Designing a minibinder against NarJ

Our target is the probable nitrate reductase molybdenum cofactor assembly chaperone NarJ, from Bacillus subtilis.

Target sequence: MNTTDRQITFSALSCLLSYPDEEWRAELPDWKALIQEIGNRQIREKLLHFFETSASYSPEALIEHYVYTFDFGKKTNMYVTYFNSGEQRERGIELLHLKNTYEQSGFLPTEKELPDYLPLMLEFAAAAEIEAARSVFEKYLSNVRELASRLEKNDSIYAELLHVLLAALENIGVRESVEGAVQA

Starting binder sequence: RSKGQLESEPEILERSPDGRYIEFGVEVSDKNGNPVLITARIYDASEETARALFELLAKRAARRIRSQ

The predicted pose of the binder on its target:
Amino acid sequence: MNTTDRQITFSALSCLLSYPDEEWRAELPDWKALIQEIGNRQIREKLLHFFETSASYSPEALIEHYVYTFDFGKKTNMYVTYFNSGEQRERGIELLHLKNTYEQSGFLPTEKELPDYLPLMLEFAAAAEIEAARSVFEKYLSNVRELASRLEKNDSIYAELLHVLLAALENIGVRESVEGAVQA
Amino acid sequence: RSKGQLESEPEILERSPDGRYIEFGVEVSDKNGNPVLITARIYDASEETARALFELLAKRAARRIRSQ
């Protein structure tokens, strides 16, 4: 996938994985238009299918599904380091590394959001140089796979978005890190 | 106004020498009224597509900046 495909894909994923409020819904037509520009057919088609699936929900039902999935589903939350470690110190080190990666690329601001919040990581990865985008996800590829698997088991519409993310990460050459896998 | 609205149109700050990217910028005010410049480089796209993508990215960044 080329750089434009990456930037559109990660930007769209960041949006689509965010809380589906009124502003989110107002932006959907613009995202749908940009997604048409993605050259990678499989990624484009899966992203477009999510619009069809989400449109089958009322706004209220979609919000309920989001909250049930990501706020109440302890095994399916958006904080990618949550599943690595029960130890406060180990997670703190990972959060610091992510924060430093953002700051080295001039990515601001991150004060209120934890740096392992997946929509934030995606927003960074869309705007950053490809090396920095890879580095944000290198340690968390197995976490993303696990989240995708758990979303599938729950029949969540968000499983498809995580499969797009996994495909995009593979296409830019992100490889599983043994360090991320054993620190839990 | 909405926390994601842009107060001005994004401007081109740079076109890369090799033609690979366009860098856009837009200034927004944070919740305290302090100016913040949002920038991003959009690669391998027409100017029209790059501007459309930057506007959406900038609106999302502006929302974060104003929510702090």

Every structure and every effect on binding here is a computed prediction, not a measurement.

1. We begin with R64K, in the binder's helix, and predicted affinity for the target improves. The arginine lies against target E113 and L120 and forms a salt bridge with target E123. The lysine gives up L120 but pairs its charge with both glutamates, while binder R60 gains its own salt bridge to E123. The likely benefit is better charge pairing across this acidic patch, at least with these neighbours. We carry R64K forward into the working design, our best so far.

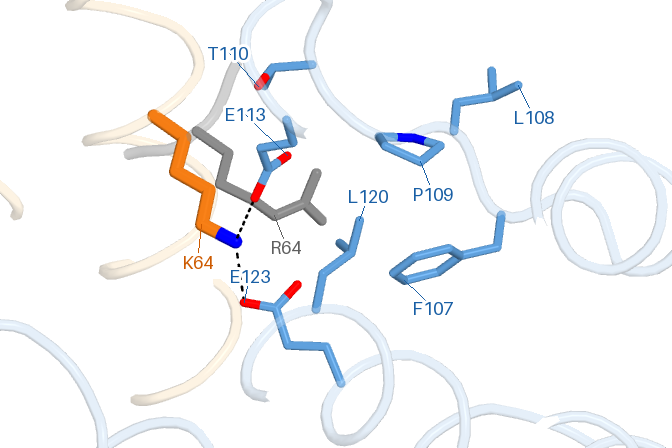
Binder replacement R64K, with the old side chain in gray, the new one in orange, and target residues including E113, L120 and E123 in blue. Dashes in these pictures mark polar contacts in a single prediction; the text follows the consensus of the predictions, so the two can differ.

2. Upon L56R, the complex is predicted to form about as readily as with the working design. The leucine, in the binder's helix, rests against target E27, D30, W31 and L34. Arginine keeps W31 and L34, plausibly through the hydrocarbon part of its side chain, and makes a salt bridge with E27. The binder also shifts, gaining a salt bridge from its R20 to target E129 but losing backbone hydrogen bonds to target T4 and Q7. Gains and losses may simply cancel, and we keep L56.

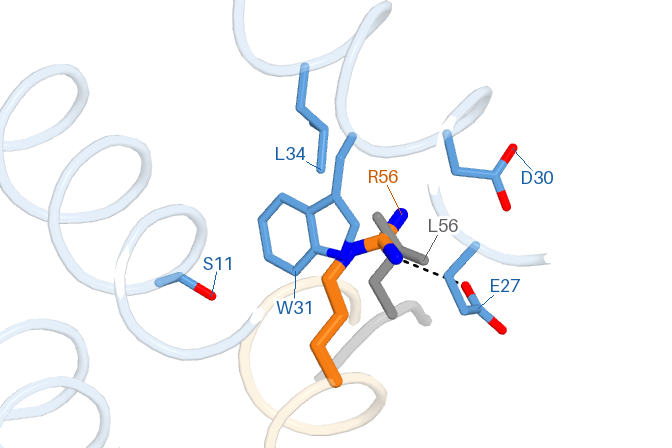
Binder replacement L56R beside target E27, D30, W31 and L34.

3. For this binder, L53W together with Q68I is predicted to hinder binding severely. Binder L53 sits in the helix against target Q7, W31 and L34. Tryptophan adds contact with target I8 and a hydrogen bond to target S11, but loses W31. At the binder's tail, Q68 lies against target T110, whereas isoleucine only grazes target K112. The large ring may fit poorly in a space that suits leucine, though we cannot separate the two replacements. Neither is kept.

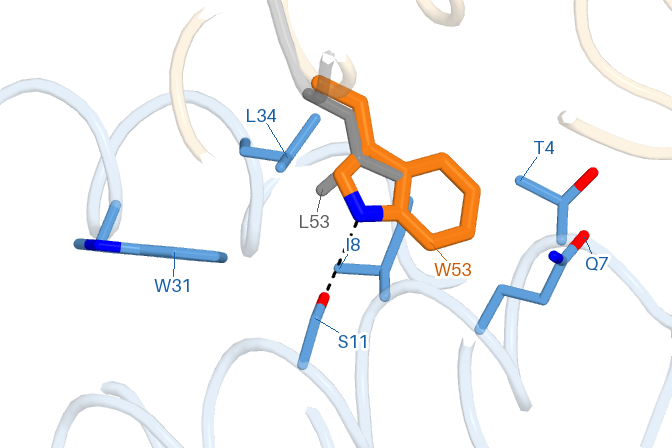
Binder replacement L53W among target Q7, I8, S11, W31 and L34.

4. Honestly, the mutant with E7D and R60M looks like a slight improvement in predicted binding. Binder position 7 is in a loop and makes no lasting contact with either side chain. In the helix, R60 hydrogen-bonds to target S14 and S18 and pairs with target E123. Methionine gives up those polar links, stays against target S14 and C15, and reaches target W31. A flexible, nonpolar side chain may suit the cysteine and tryptophan there, but this round does not isolate it. Both replacements enter the working design.

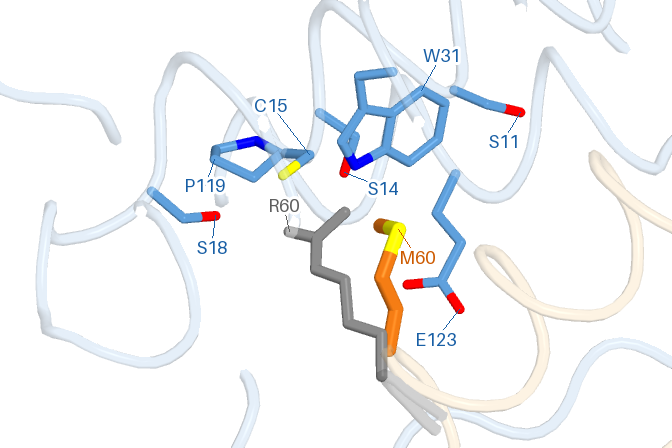
Binder replacement R60M with target S14, C15, S18, W31 and E123.

5. The pair K3E and R63K leaves the binder's predicted hold on the target about as it was. In the binder's opening loop, K3 only brushes target E23, while the glutamate makes a backbone hydrogen bond to it. In the helix, R63 forms salt bridges with target E23 and E27, and lysine pairs with target D21 and E23 instead. A positive charge still faces an acidic surface, which may be why little changes. We take neither forward.

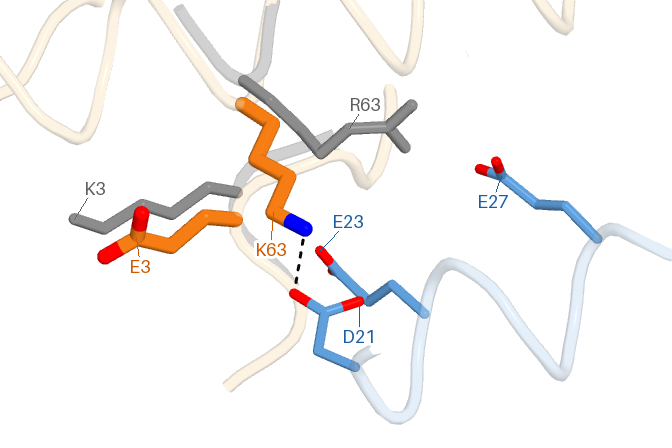
Binder replacements R63K and K3E near target D21, E23 and E27.

6. For the variant with T49Y and L56M, the computed strength of binding shrinks sharply. Binder T49 hardly reaches the target, while tyrosine leans on target T4 and hydrogen-bonds to target E37. Further along the helix, methionine keeps target D30 and W31 but loses the leucine's contacts with E27 and L34. The binder moves, and its R41 loses a backbone hydrogen bond to target Q7. Added bulk at 49, thinner packing at 56, or both could be responsible. The working design stays unchanged.

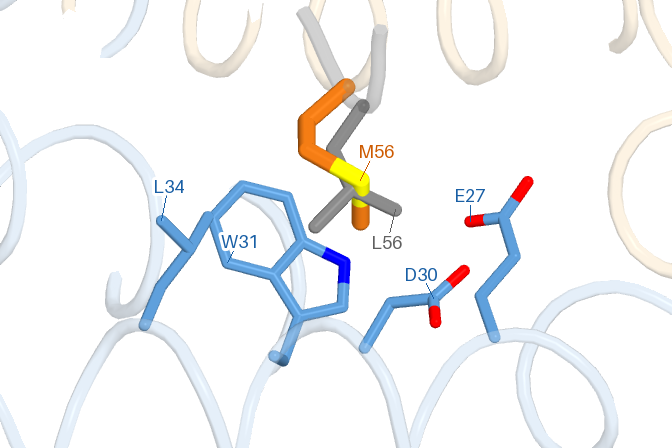
Binder replacement L56M beside target E27, D30, W31 and L34.

7. Next comes A45Y, and predicted affinity worsens. The alanine, in a binder loop, just skims target T4. Tyrosine settles against target T4, Q7 and I8 and hydrogen-bonds to the target's backbone. Meanwhile binder Y43 loses its backbone hydrogen bond to T4, and binder A52 and L56 come away from target L34. Perhaps the ring makes its contacts at its neighbours' expense, although similar losses are tolerated in other rounds, so the contacts do not fully explain this. We keep the alanine.

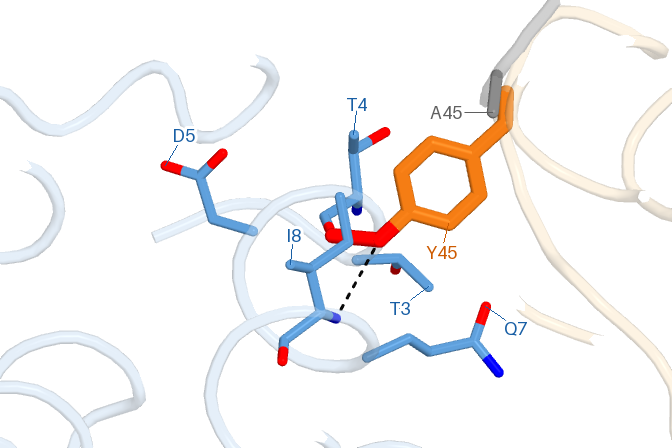
Binder replacement A45Y with target T4, Q7 and I8.

8. With D44Y, the modelled complex forms about as readily as before. The aspartate, in that same binder loop, makes a backbone hydrogen bond to target T4, which the tyrosine scarcely touches. Binder Y43 also loses its bond to T4, but binder A45 picks one up, and binder R20 gains a salt bridge with target E129. The loop seems able to hold this end of the target's helix in more than one way. D44 stays.

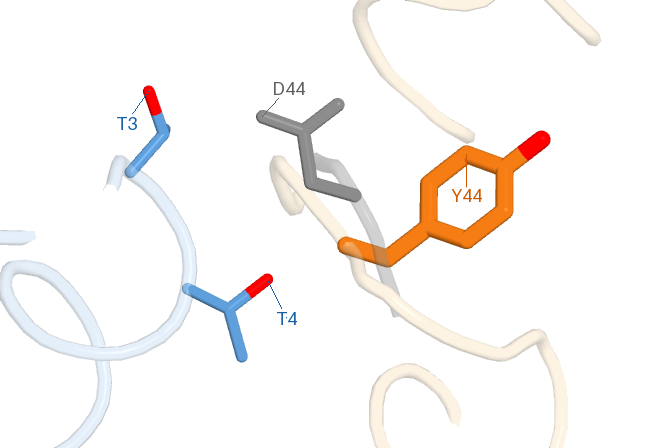
Binder replacement D44Y next to target T3 and T4.

9. For this binder, D44H is predicted to be binding-neutral. Histidine makes the same backbone hydrogen bond to target T4 as aspartate does. Elsewhere, binder Q68 gains a hydrogen bond to the backbone of target K112, and binder G4 loses its bond to target E23. Three quite different residues fare alike at position 44, which suggests that its side chain matters little. Again we keep D44.

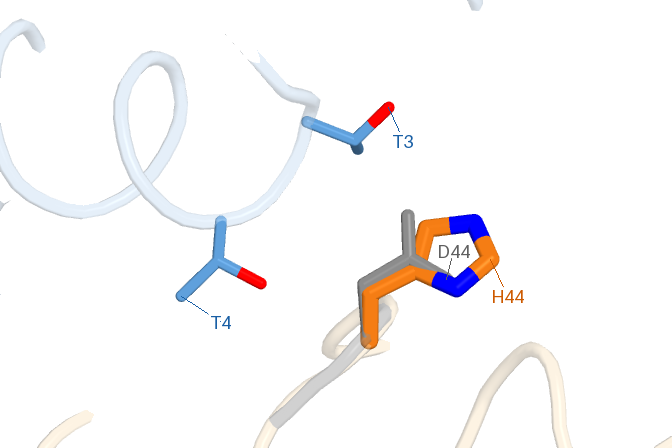
Binder replacement D44H next to target T3 and T4.

10. Frankly, the mutant with Y43S and L56A looks like a large step backward in predicted binding. On the binder's third strand, serine preserves the contact with target T3 and the backbone hydrogen bonds to target T4 and Q7, but lacks the tyrosine's hydrogen bond to target E129. In the helix, alanine retains target W31 and loses E27, D30 and L34. Both replacements shorten a side chain that reaches across the interface, and either could account for the loss. We discard both.

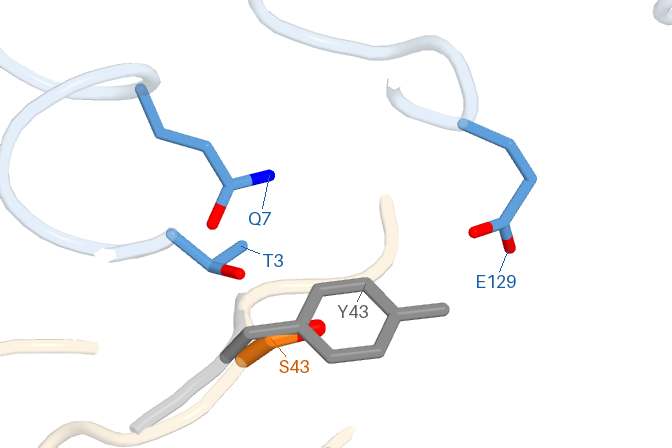
Binder replacement Y43S with target T3, Q7 and E129.

11. R63K, now on its own, leaves the predicted hold on the target slightly looser than the working design's. As in round 5, lysine trades the salt bridge with target E27 for one with target D21, and it still pairs with target E23 without lying against it. Binder M60 also loses touch with target W31. Arginine's broad charged group may span E23 and E27 a little better, but the effect is small and does not show when K3E is present. We keep R63.

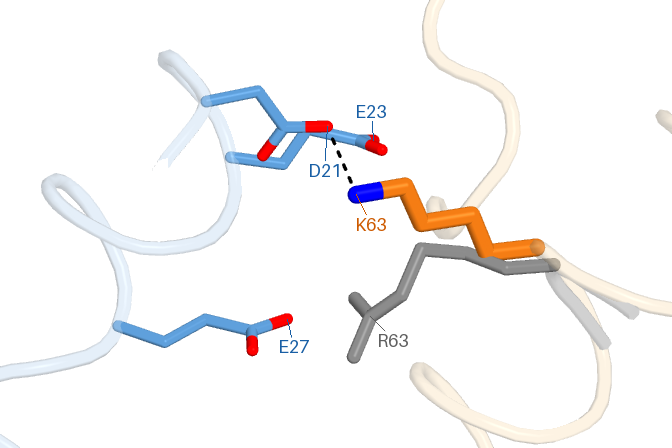
Binder replacement R63K near target D21, E23 and E27.

12. For the variant with L53N and K64Q, the expected strength of binding falls steeply. The binder can no longer be placed on the target with confidence, so we have no new contacts to read and can only reason from the old ones. Asparagine puts a polar amide where leucine meets target Q7, W31 and L34, and glutamine removes the charge that pairs with target E113 and E123. Losing either the nonpolar anchor or the charged one could be costly. Neither replacement goes forward.

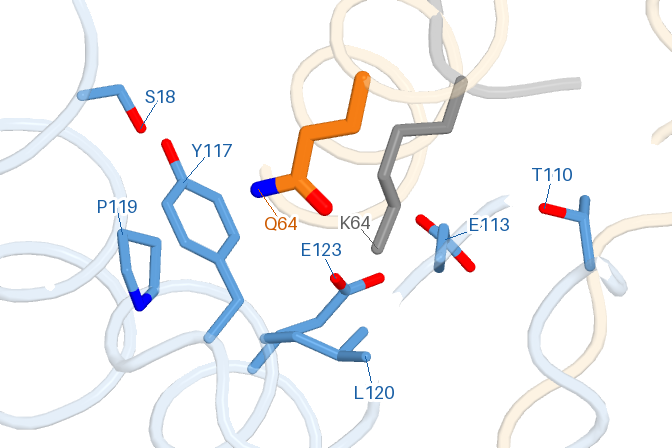
Binder replacement K64Q with target residues including E113, L120 and E123.

13. Now we try S2R with K59S, and predicted affinity is maintained. Binder S2 hydrogen-bonds to target E23, while arginine in that loop finds no stable partner. In the helix, K59 only grazes target E27, and serine makes a hydrogen bond to it. Binder K3 finds target A26, E27 and D30 as binder G4 lets go of E23. The opening loop appears to swap one set of contacts for another of similar worth, and the working design stands.

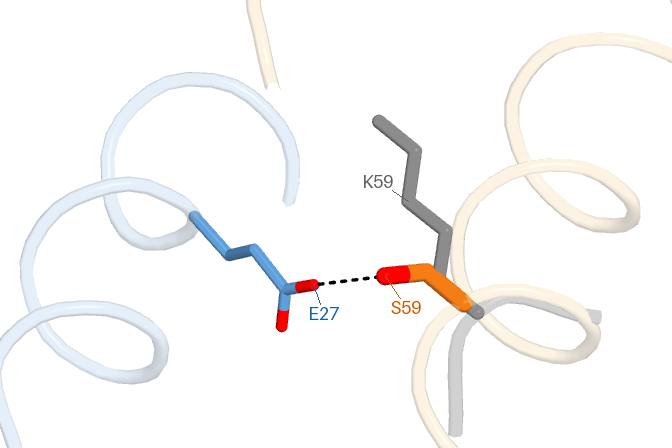
Binder replacement K59S beside target E27.

14. Upon K3P, the complex is expected to form about as readily as before. Proline rests against target E23, which the lysine merely brushes. In exchange, binder S2 loses its hydrogen bond to E23, and binder A52 and L56 lose contact with target L34. Together with round 5, this suggests that binder position 3 has no strong preference for charge or shape. We keep K3.

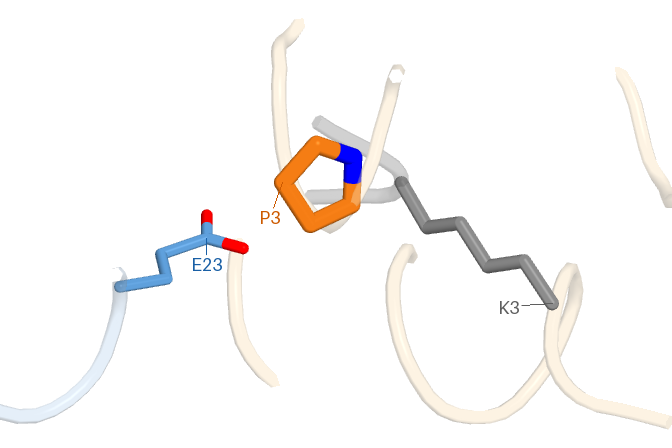
Binder replacement K3P beside target E23.

15. For this binder, K64R is predicted to help binding. Arginine gives up the lysine's salt bridge to target E113, keeps the one to E123, lies against target F107 and L120, and hydrogen-bonds to the backbone of target L108. Notice that this reverses round 1, where arginine has neither the F107 nor the L108 contact. The binder now carries E7D and R60M, and position 60 is one helical turn away. Plausibly, with no R60 beside it, R64 can settle more snugly into this site. We adopt K64R.

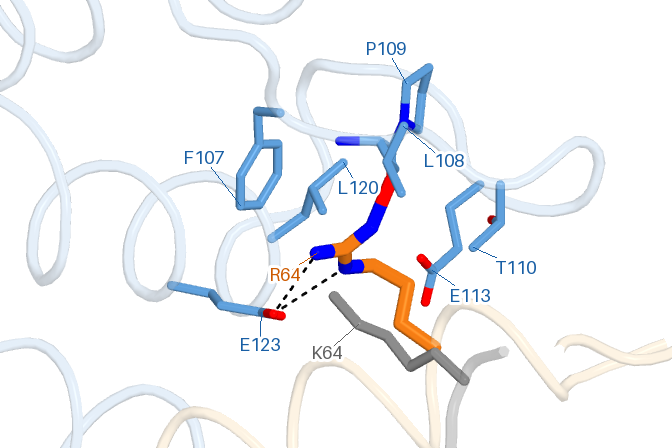
Binder replacement K64R among target F107, L108, E113, L120 and E123.

16. Honestly, the mutant with Y21W and R63K looks like a wash for predicted binding. Binder position 21, on the second strand, makes no persistent target contact with either ring. Lysine at 63 stays against target E23 and keeps the salt bridge to target E27, but loses the one to E23. This fits lysine being a passable substitute that brings no advantage. We keep neither replacement.

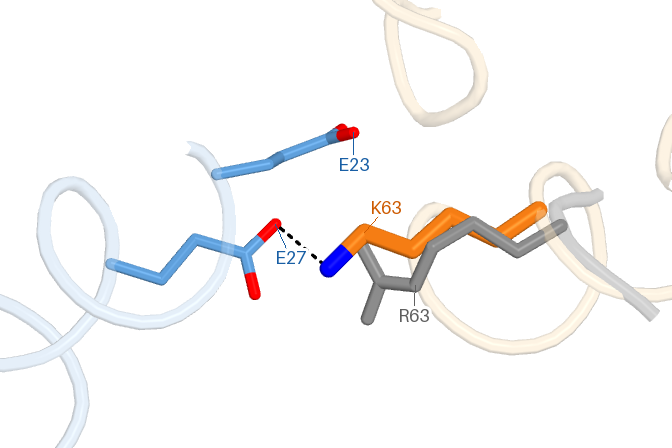
Binder replacement R63K near target E23 and E27.

The best design overall is the working design from round 15. With position 64 back to arginine, it differs from the start only by E7D and R60M. It is predicted to bind far better than the starting binder, and its interface is modelled with confidence.

Final binder sequence: RSKGQLDSEPEILERSPDGRYIEFGVEVSDKNGNPVLITARIYDASEETARALFELLAKMAARRIRSQ

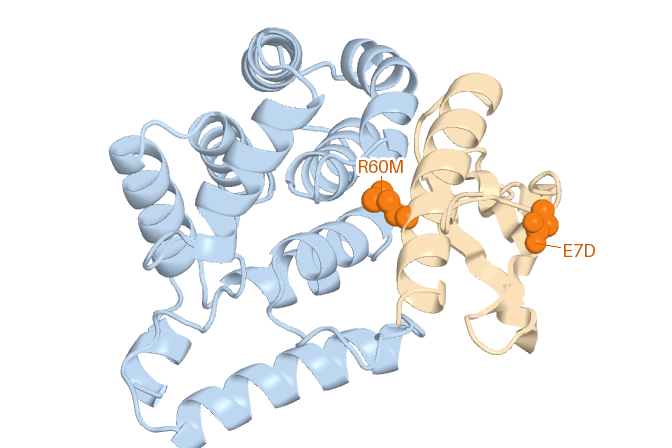
The whole final complex, with the target in pale blue, the binder in pale orange, and the side chains from E7D and R60M as orange spheres.

So what does NarJ want from a binder? At the centre, the predictions favor a helix with medium-sized nonpolar side chains. Binder L53, L56, L57 and M60 together cover the target surface around I8, S11, C15, W31 and L34. Further along that helix they favor positive charge, with binder R63 facing target E23 and E27, and position 64 facing target E123. The choice at 64 depends on its company: lysine does better in the starting binder, and arginine once E7D and R60M are present.

At the other end, the favored design uses binder R41, Y43 and D44 for backbone hydrogen bonds with target T4 and Q7, and the tyrosine also reaches target E129. Binder position 44 and the opening loop tolerate varied side chains, with no predicted gain.

The predictions argue against tyrosine at binder position 45, despite its extra contacts. They argue most strongly against paired replacements that make L53 bulky or polar, or turn L56 into methionine or alanine, although the partner replacement may share the blame each time and arginine at 56 is tolerated. The choice they favor is to keep both leucines, the tyrosine at 43 and the positive charges at 63 and 64.